The target is a bacterial SnoaL-like domain-containing protein.

Target sequence: MYHRIVRSRVLATFAHLNSHDYRSVVDTFSPHITHRFAGDHALGGMRHSRTAAQRWYERLFRLFPDLRFFVENIVVAGLPHHTQVAVQFRVELTDPVGERYENRVAQLIRIKWGKIVHIDLYEDTSKLVRLLTMLSDCGTTEASAAPITD

Starting minibinder sequence: DLEEDDKLIFEFIKEQLEEQQKAYNEHKDEIEKFGPDAIFPGMSYPIDINDPKVKEEVLEYMPEYREETEKAFEEIKKSQ

Folding the sequences together gives this model.
């Protein structure tokens, strides 16, 4: 029962992201969440607050306004005081030359007493950096900006 | 919906408090002597719900359930 509820809650956050309602996602975060995206790029680095994490989602949807998320697998383990979740999902968008772009993402989540306290994101970083370079070359300067950290 | 899920999660937390204390008591000497990771490798290990930090964390993370949380921990202390 508990793991099924956690799985359902995690799926709901992806539904919110698909409607660009990242504020509902951020509302599930601890104020002291750590939020990391692997790699040295505009979406990389680590945030140490819910406020910084929200700025990260704002950048994400500024850079990729048609971004879509497709959950492929969820694994849930543990109890309310220490719950671990692994998510495999695919993202899709249209790149600056009109071609379909996709990437596969692994997301590790830790939940404590019903709040997300840690998010750790991994994807094909080389593919993402090439996409960000295309955006920057087309005039989107935020695509080459420093990571959001605090 | 998310509010109903929060309620179900809190009810499960209440159910788990007794189970956690029972599991902790069953392994207390081993946990204190060897550390919880030796007994429960790679998993959520049982916690001592009589440690006041546990209640403080629940109150911090689920403040909307403050009254229910206080009642649940008080009831468990009475049952011990």
């Amino acid at each position: 029962m508990y793991h099924r509820i956690v799985r359902s809650r995690v799926l709901a956050t992806f539904a919110h992201l698909n409607s660009h309602d990242y504020r509902s996602v951020v509302d599930t975060f601890s104020p002291h969440i750590t939020h990391r995206f692997a790699g040295d790029h505009a979406l990389g680095g680590m945030r140490h607050s819910r406020t910084a994490a929200q700025r990260w989602y704002e950048r994400l949807f500024r850079l990729f306004p048609d971004l879509r998320f497709f959950v492929e697998n969820i694994v849930v383990a543990g109890l309310p005081h220490h719950t671990q979740v692994a998510v495999q999902f695919r993202v899709e968008l249209t790149d600056p030359v009109g071609e379909r772009y996709e990437n596969r993402v692994a997301q590790l989540i830790r939940i404590k007493w019903g709040k997300i306290v840690h998010i750790d994101l991994y994807e094909d970083t080389s593919k993402l950096v090439r996409l960000l370079t295309m955006l920057s070359d087309c005039g989107t300067t935020e695509a080459s900006a420093a990571p959001i950290t605090d | 919906d998310l509010e109903e899920d929060d309620k179900l999660i809190f009810e499960f937390i209440k159910e788990q408090l007794e189970e956690q204390q029972k599991a902790y008591n069953e392994h207390k000497d081993e946990i204190e002597k060897f550390g919880p990771d030796a007994i429960f490798p790679g998993m959520s290990y049982p916690i001592d719900i009589n440690d006041p930090k546990v209640k403080e964390e629940v109150l911090e993370y689920m403040p909307e359930y403050r009254e229910e949380t206080e009642k649940a921990f008080e009831e468990i202390k009475k049952s011990q």

All structures and outcomes here are computed rather than measured, so treat them as plausible predictions that remain untested.

Q: What does L2T/I47S/E57D/E60R do to the starting binder?

A: It is computed to be unfavorable, so the starting design remains the template, the design on which each new variant is built. In the template, binder I47 rests against target H81 and W113, while binder E57 forms a salt bridge with target K112 and a hydrogen bond with W113. Binder L2 and E60 only graze target R9 and H32, respectively. The variant cannot be placed reliably on the target. Lost nonpolar bulk at 47 or shorter reach at 57 may matter, but the four effects cannot be separated.

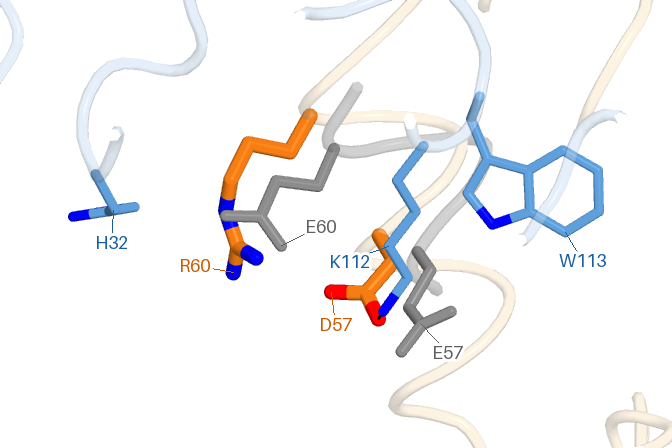
Binder E57D and E60R with target H32, K112 and W113, with old side chains in gray, new ones in orange and target residues in blue. In every panel, a dashed line is a polar contact in that particular model; the discussion ignores those that don't recur across predictions.

Q: How does I13Y, in the binder's first helix, fare?

A: This substitution is computed to be unfavorable. Binder I13 lies against target P80 and W113, whereas tyrosine keeps only W113. Binder F12 also loses its contact with target M1. A long ring with a polar tip probably fits beside the proline less well than compact isoleucine.

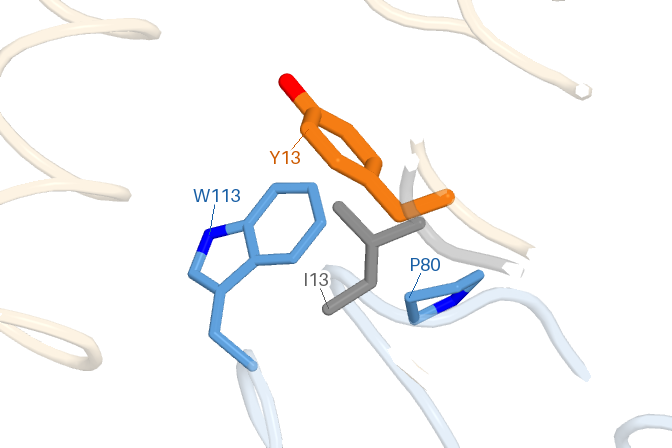
Binder I13Y beside target P80 and W113.

Q: What happens with Y61I, in the binder's second helix?

A: The computed effect is strongly unfavorable. Binder Y61 lies among target K112, W113, K115 and V117, and with isoleucine there, no dependable arrangement of the complex emerges. Tryptophan and the hydrocarbon stems of lysines offer good surfaces for a flat ring, which a short, branched side chain may be unable to cover.

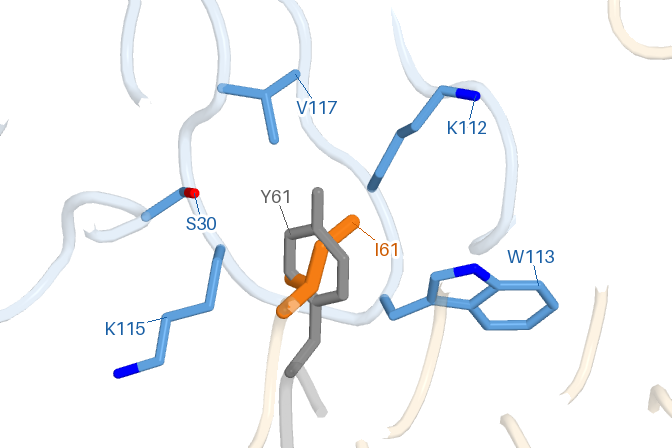
Binder Y61I with target S30, K112, W113, K115 and V117.

Q: And Y61R, at the same binder position?

A: Arginine is also computed to be strongly unfavorable, and the binder's placement becomes uncertain. It has ample length, but it replaces the aromatic ring with a positive charge near target K112 and K115. Repulsion may therefore add to the loss of the ring's packing.

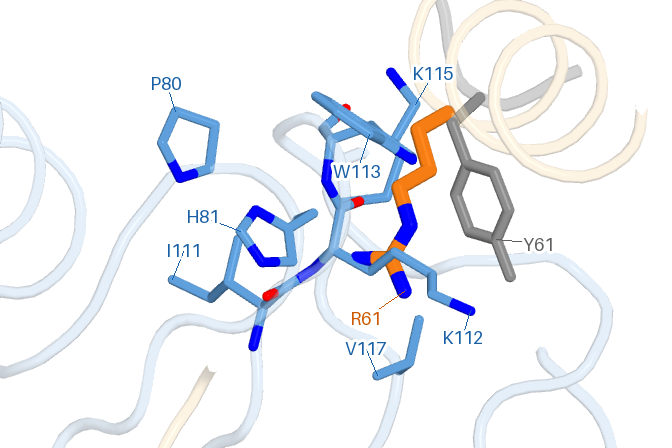
Binder Y61R, overlaid on the template's pose, with target P80, H81, I111, K112, W113, K115 and V117.

Q: What is the effect of V54A in the binder's second helix?

A: It is computed to be highly unfavorable. Binder V54 only brushes target W113, yet the alanine variant has no trustworthy docked position. So faint a contact does not explain so large an effect. Valine may support the binder's own fold or the neighbors that surround the tryptophan.

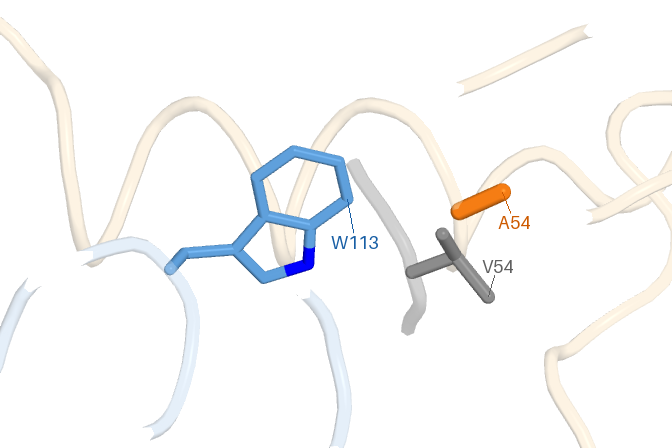
Binder V54A near target W113.

Q: How does I13L, in the binder's first helix, compare with the template?

A: The exchange is computed to be unfavorable. Like tyrosine, leucine keeps target W113 and gives up P80. Elsewhere, binder I9 trades target I5 and R9 for P80, and binder F12 leaves target M1, while binder Y45 and E57 gain packing against target H81 and W113, respectively. Because leucine and isoleucine have the same size and similar hydrophobicity, the result suggests that shape matters here.

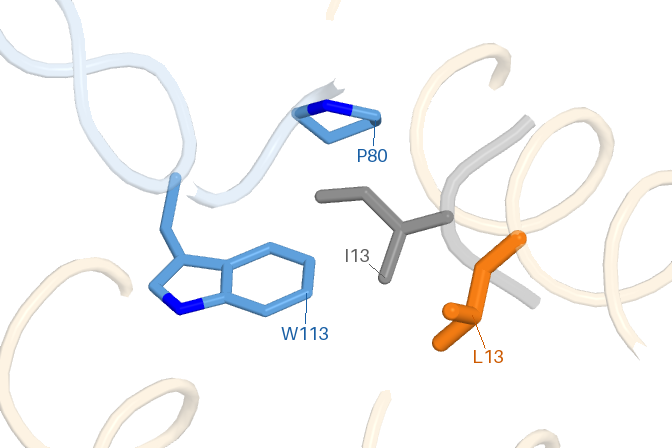
Binder I13L with target P80 and W113.

Q: What does Y45H do in the binder's loop?

A: It is computed to be roughly neutral and is not kept. Both residues hydrogen-bond to target H81 through their backbone, which probably explains why the side chain can change. The contact between binder F12 and target M1 disappears without evident cost.

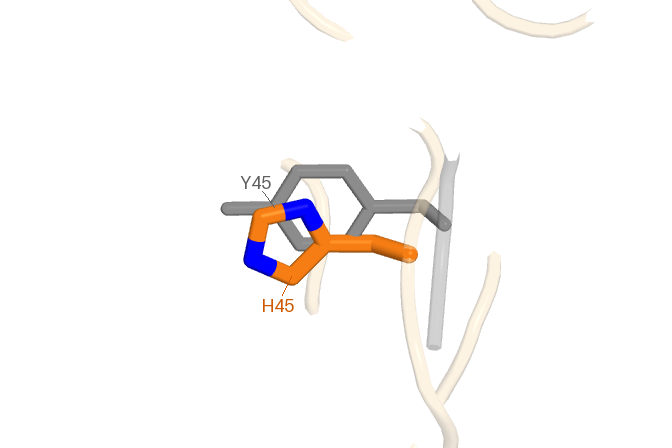
Binder Y45H, with no target residue near enough to be drawn.

Q: What comes of L8I in the binder's first helix?

A: The computed outcome is essentially unchanged, and the template keeps L8. Leucine touches target I5, and isoleucine reaches both I5 and M1. Binder F12 lets go of target M1, and binder Y61 gains a hydrogen bond to target S30. Either nonpolar side chain seems adequate for this patch, and new contacts need not mean a better design.

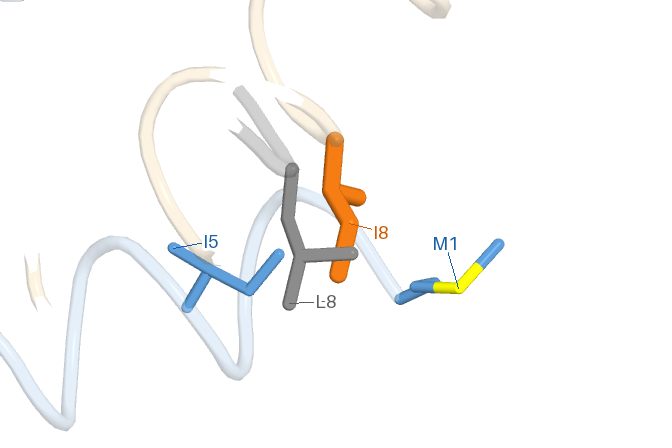
Binder L8I with target M1 and I5.

Q: How does M62L, just past the binder's second helix, turn out?

A: It too is computed to be about neutral, so methionine stays. Binder M62 leans on target W113, which leucine scarcely reaches, and binder F12 again loses target M1. Close packing from position 62 appears to contribute little in this template.

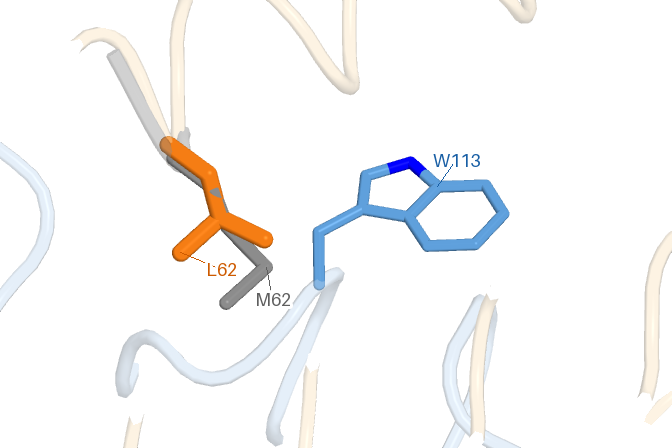
Binder M62L next to target W113.

Q: What follows from Q20A in the binder's first helix?

A: This variant is computed to be strongly unfavorable. Binder Q20 sits against target H81, and with alanine the complex is no longer modelled with confidence. A methyl group is probably too short to reach that histidine from the template's pose, and it lacks glutamine's polar end.

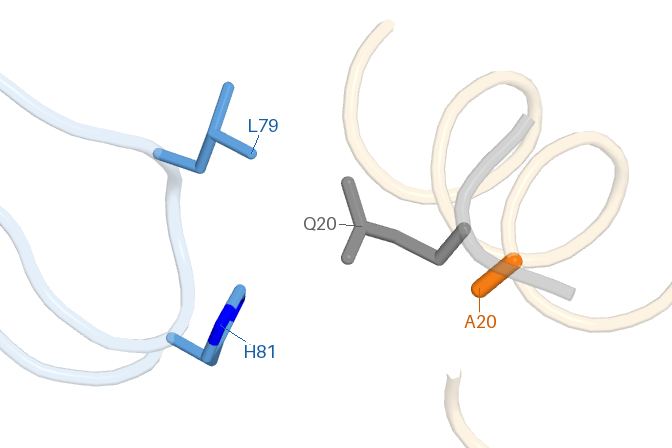
Binder Q20A with target L79 and H81.

Q: What does Y61F do in the binder's second helix?

A: It is computed to be favorable, and this variant becomes the template. Where tyrosine met target K112, W113, K115 and V117, phenylalanine settles against W113 and G114. Binder Q16 and E57 gain packing against target L79 and W113, respectively, and the backbone of binder G42 hydrogen-bonds to target Q84. Binder I9 loses target Y2 and R9, and binder F12 loses target M1. Taken with the isoleucine and arginine results, this suggests that the ring is the useful feature, and that removing the hydroxyl lets it seat differently.

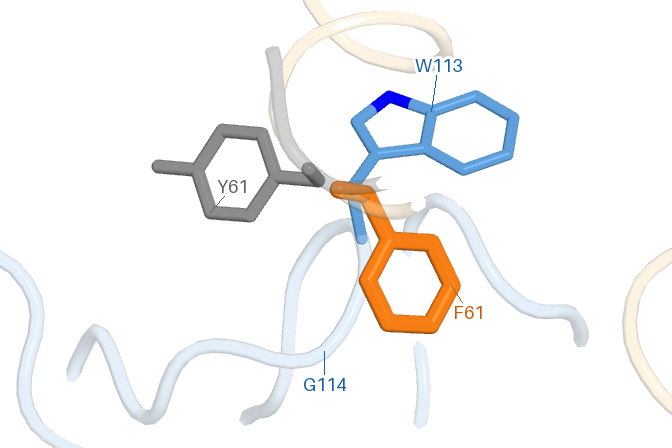
Binder Y61F with target W113 and G114, the previous binder overlaid on the new pose.

Q: How does Q20Y/M43H/S44E/F61H fare on the binder carrying F61?

A: The combination is computed to be strongly favorable, and all four substitutions pass into the template. Binder Q20 had only skimmed target L79 and H81. Tyrosine packs against both and against W113, and hydrogen-bonds to the side chain and backbone of H81.

In the loop, binder M43 had grazed target H82 and Q84, and binder S44 had touched target L79 and hydrogen-bonded to the backbones of L79 and H82. Now binder H43 and E44 both use their own backbones to bond to target H81, and E44 forms a salt bridge with target K112.

Binder H61 exchanges phenylalanine's seat on target W113 and G114 for one among S30, K112, W113 and K115. It hydrogen-bonds to S30 and the K112 backbone, while its own backbone bonds to K115. Elsewhere, binder L2 gains target H16 and T28, and binder D5 gains target R9. Binder F12 and Q16 leave target L79, and binder G42 loses its bond to target Q84.

Rings that both pack and hydrogen-bond, together with an acid facing a lysine, plausibly suit this partly polar surface, although no single substitution can be credited.

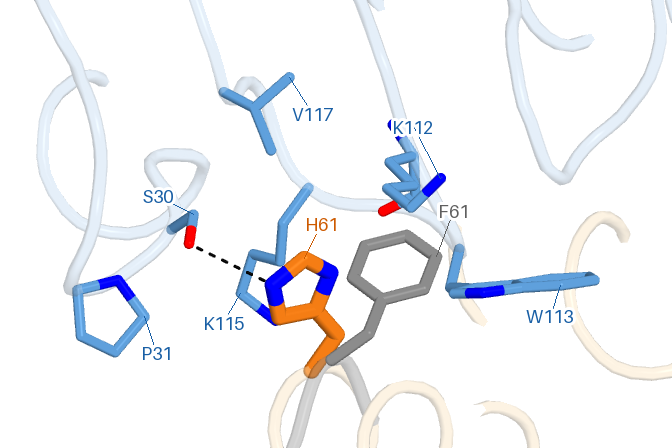
Binder F61H with target S30, P31, K112, W113, K115 and V117, the previous binder overlaid on the new pose.

Q: What does D6N/E44A/I47D/E60I do to this binder?

A: The set is computed to be strongly unfavorable, and the template stands. The variant's position is unresolved, but the old contacts suggest reasons. Binder D6 and E44 supplied the charges for salt bridges with target R9 and K112, respectively, and binder E60 hydrogen-bonded to target H32. I47D also puts a charge where isoleucine covered target H81 and W113. Any of these could contribute.

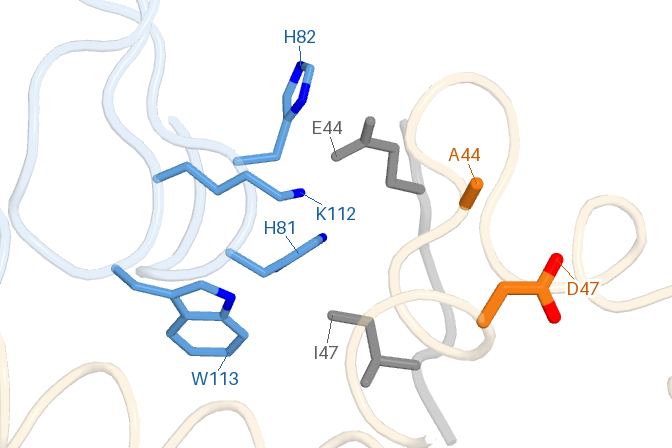
Binder E44A and I47D, overlaid on the template's pose, with target H81, H82, K112 and W113.

Q: What is the result of L2D/L8E/Y20A/H61N in the binder?

A: It is computed to be unfavorable and is not carried forward. Binder L2 had covered target A12, H16 and T28, and binder L8 target I5, but neither acidic replacement holds a lasting contact. Binder A20 touches target P80 and W113 without tyrosine's hydrogen bonds to H81. Binder N61 still packs against target K112 and K115 and bonds to the K112 backbone, but loses S30 and W113.

The binder also shifts: its F12 now meets target I5, R9 and G114, its D5 loses packing against target I5 and R9, and its D6 loses the salt bridge. The cost may be shared between smaller side chains and charges placed at nonpolar contacts.

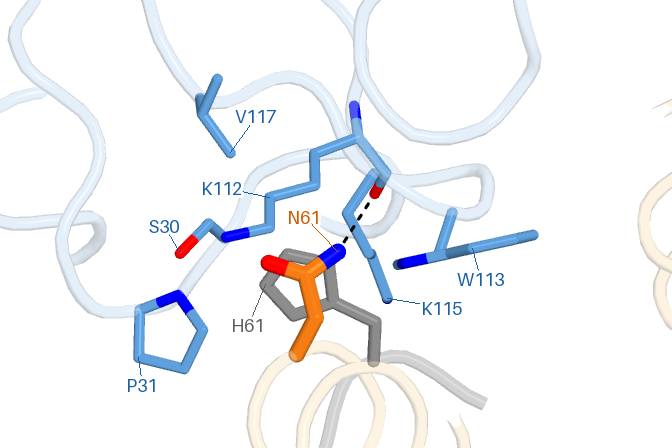
Binder H61N with target S30, P31, K112, W113, K115 and V117.

Q: How does the binder respond to L2K/F12Y/I47V/E57D?

A: The computed result is highly unfavorable. Binder K2 and V47 make no stable contact, giving up leucine's hold on target A12, H16 and T28 and isoleucine's on target H81 and W113. Binder Y12 keeps target Y2 but loses P80. Binder D57 forms a salt bridge with target K112 but no longer reaches W113.

Binder H43 gains target H82, while binder D5 and Y45 lose packing against target R9 and H81, respectively, and binder H61 loses its hydrogen bond to target S30. The lost packing may outweigh the new salt bridge, though no substitution is isolated.

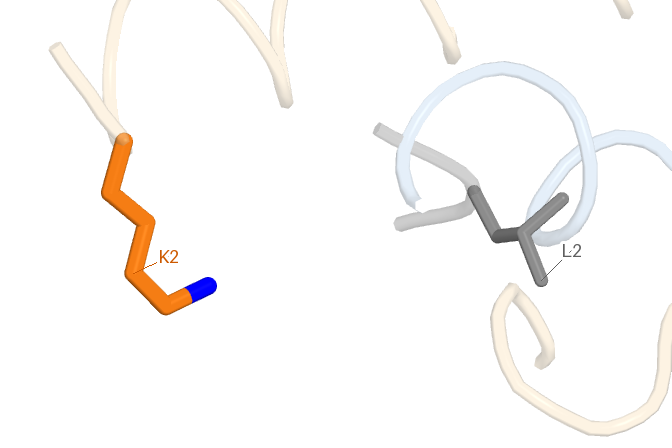
Binder L2K, the previous binder overlaid on the new pose, with no target residue near enough to be drawn.

Q: What happens to the binder with L8V/F12W/G42T/I47D?

A: This variant is computed to be strongly unfavorable, and it cannot be positioned with any certainty. In the template, binder L8 meets target I5, binder F12 meets target Y2 and P80, and binder G42 lightly touches target H82. Valine shortens the reach, tryptophan adds bulk, and threonine may restrict the loop. Aspartate again replaces the isoleucine against target H81 and W113, which makes it a suspect, though it is never tested alone.

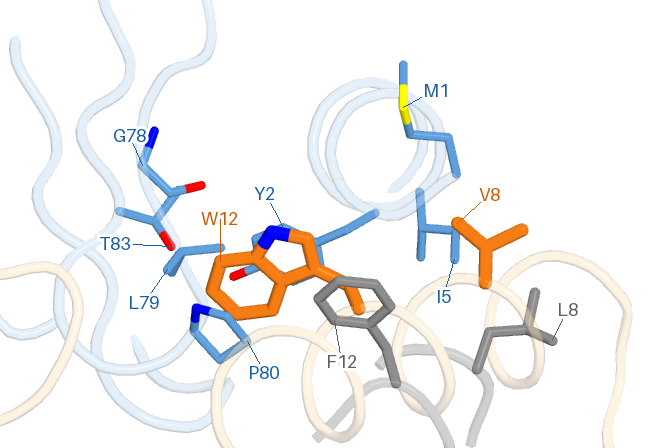
Binder F12W and L8V, overlaid on the template's pose, with target M1, Y2, I5, G78, L79, P80 and T83.

The best design overall is the starting binder with Q20Y/M43H/S44E/Y61H. It is computed to be far more favorable than the start, and its interface is predicted with confidence.

Final sequence: DLEEDDKLIFEFIKEQLEEYQKAYNEHKDEIEKFGPDAIFPGHEYPIDINDPKVKEEVLEHMPEYREETEKAFEEIKKSQ

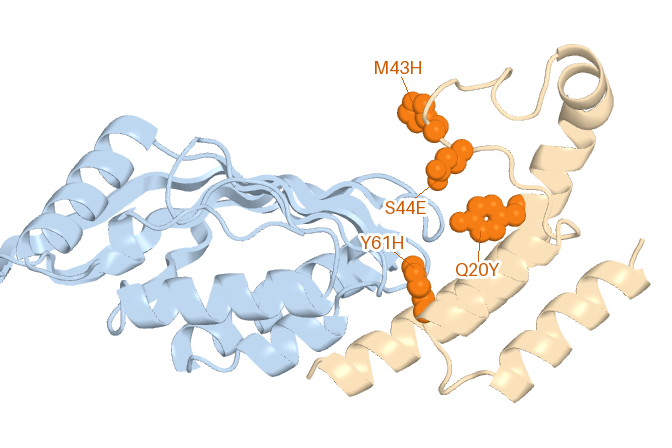
The whole final complex, with the target in pale blue, the binder in pale orange and side chains that differ from the start as orange spheres.

The predictions favor a binder that surrounds target W113 with nonpolar side chains and hydrogen-bonds to nearby target H81, S30 and K112. At binder position 61 they favor a ring: phenylalanine improves on tyrosine, and histidine belongs to the best combination. That combination also has tyrosine at 20, a loop whose backbone at 43 and 44 bonds to target H81, and glutamate at 44 facing target K112. Single substitutions support keeping binder I13 and V54. Combined ones suggest, less firmly, keeping isoleucine at 47, nonpolar residues at 2, 8 and 12, and an acid at 6 opposite target R9.

Binder positions 8, 45 and 62 tolerate the conservative changes tried in the starting design. The predictions disfavor alanine at 20 or 54, leucine or tyrosine at 13, isoleucine or arginine at 61, and combinations that shrink residue 47 or put charges in place of nonpolar contacts.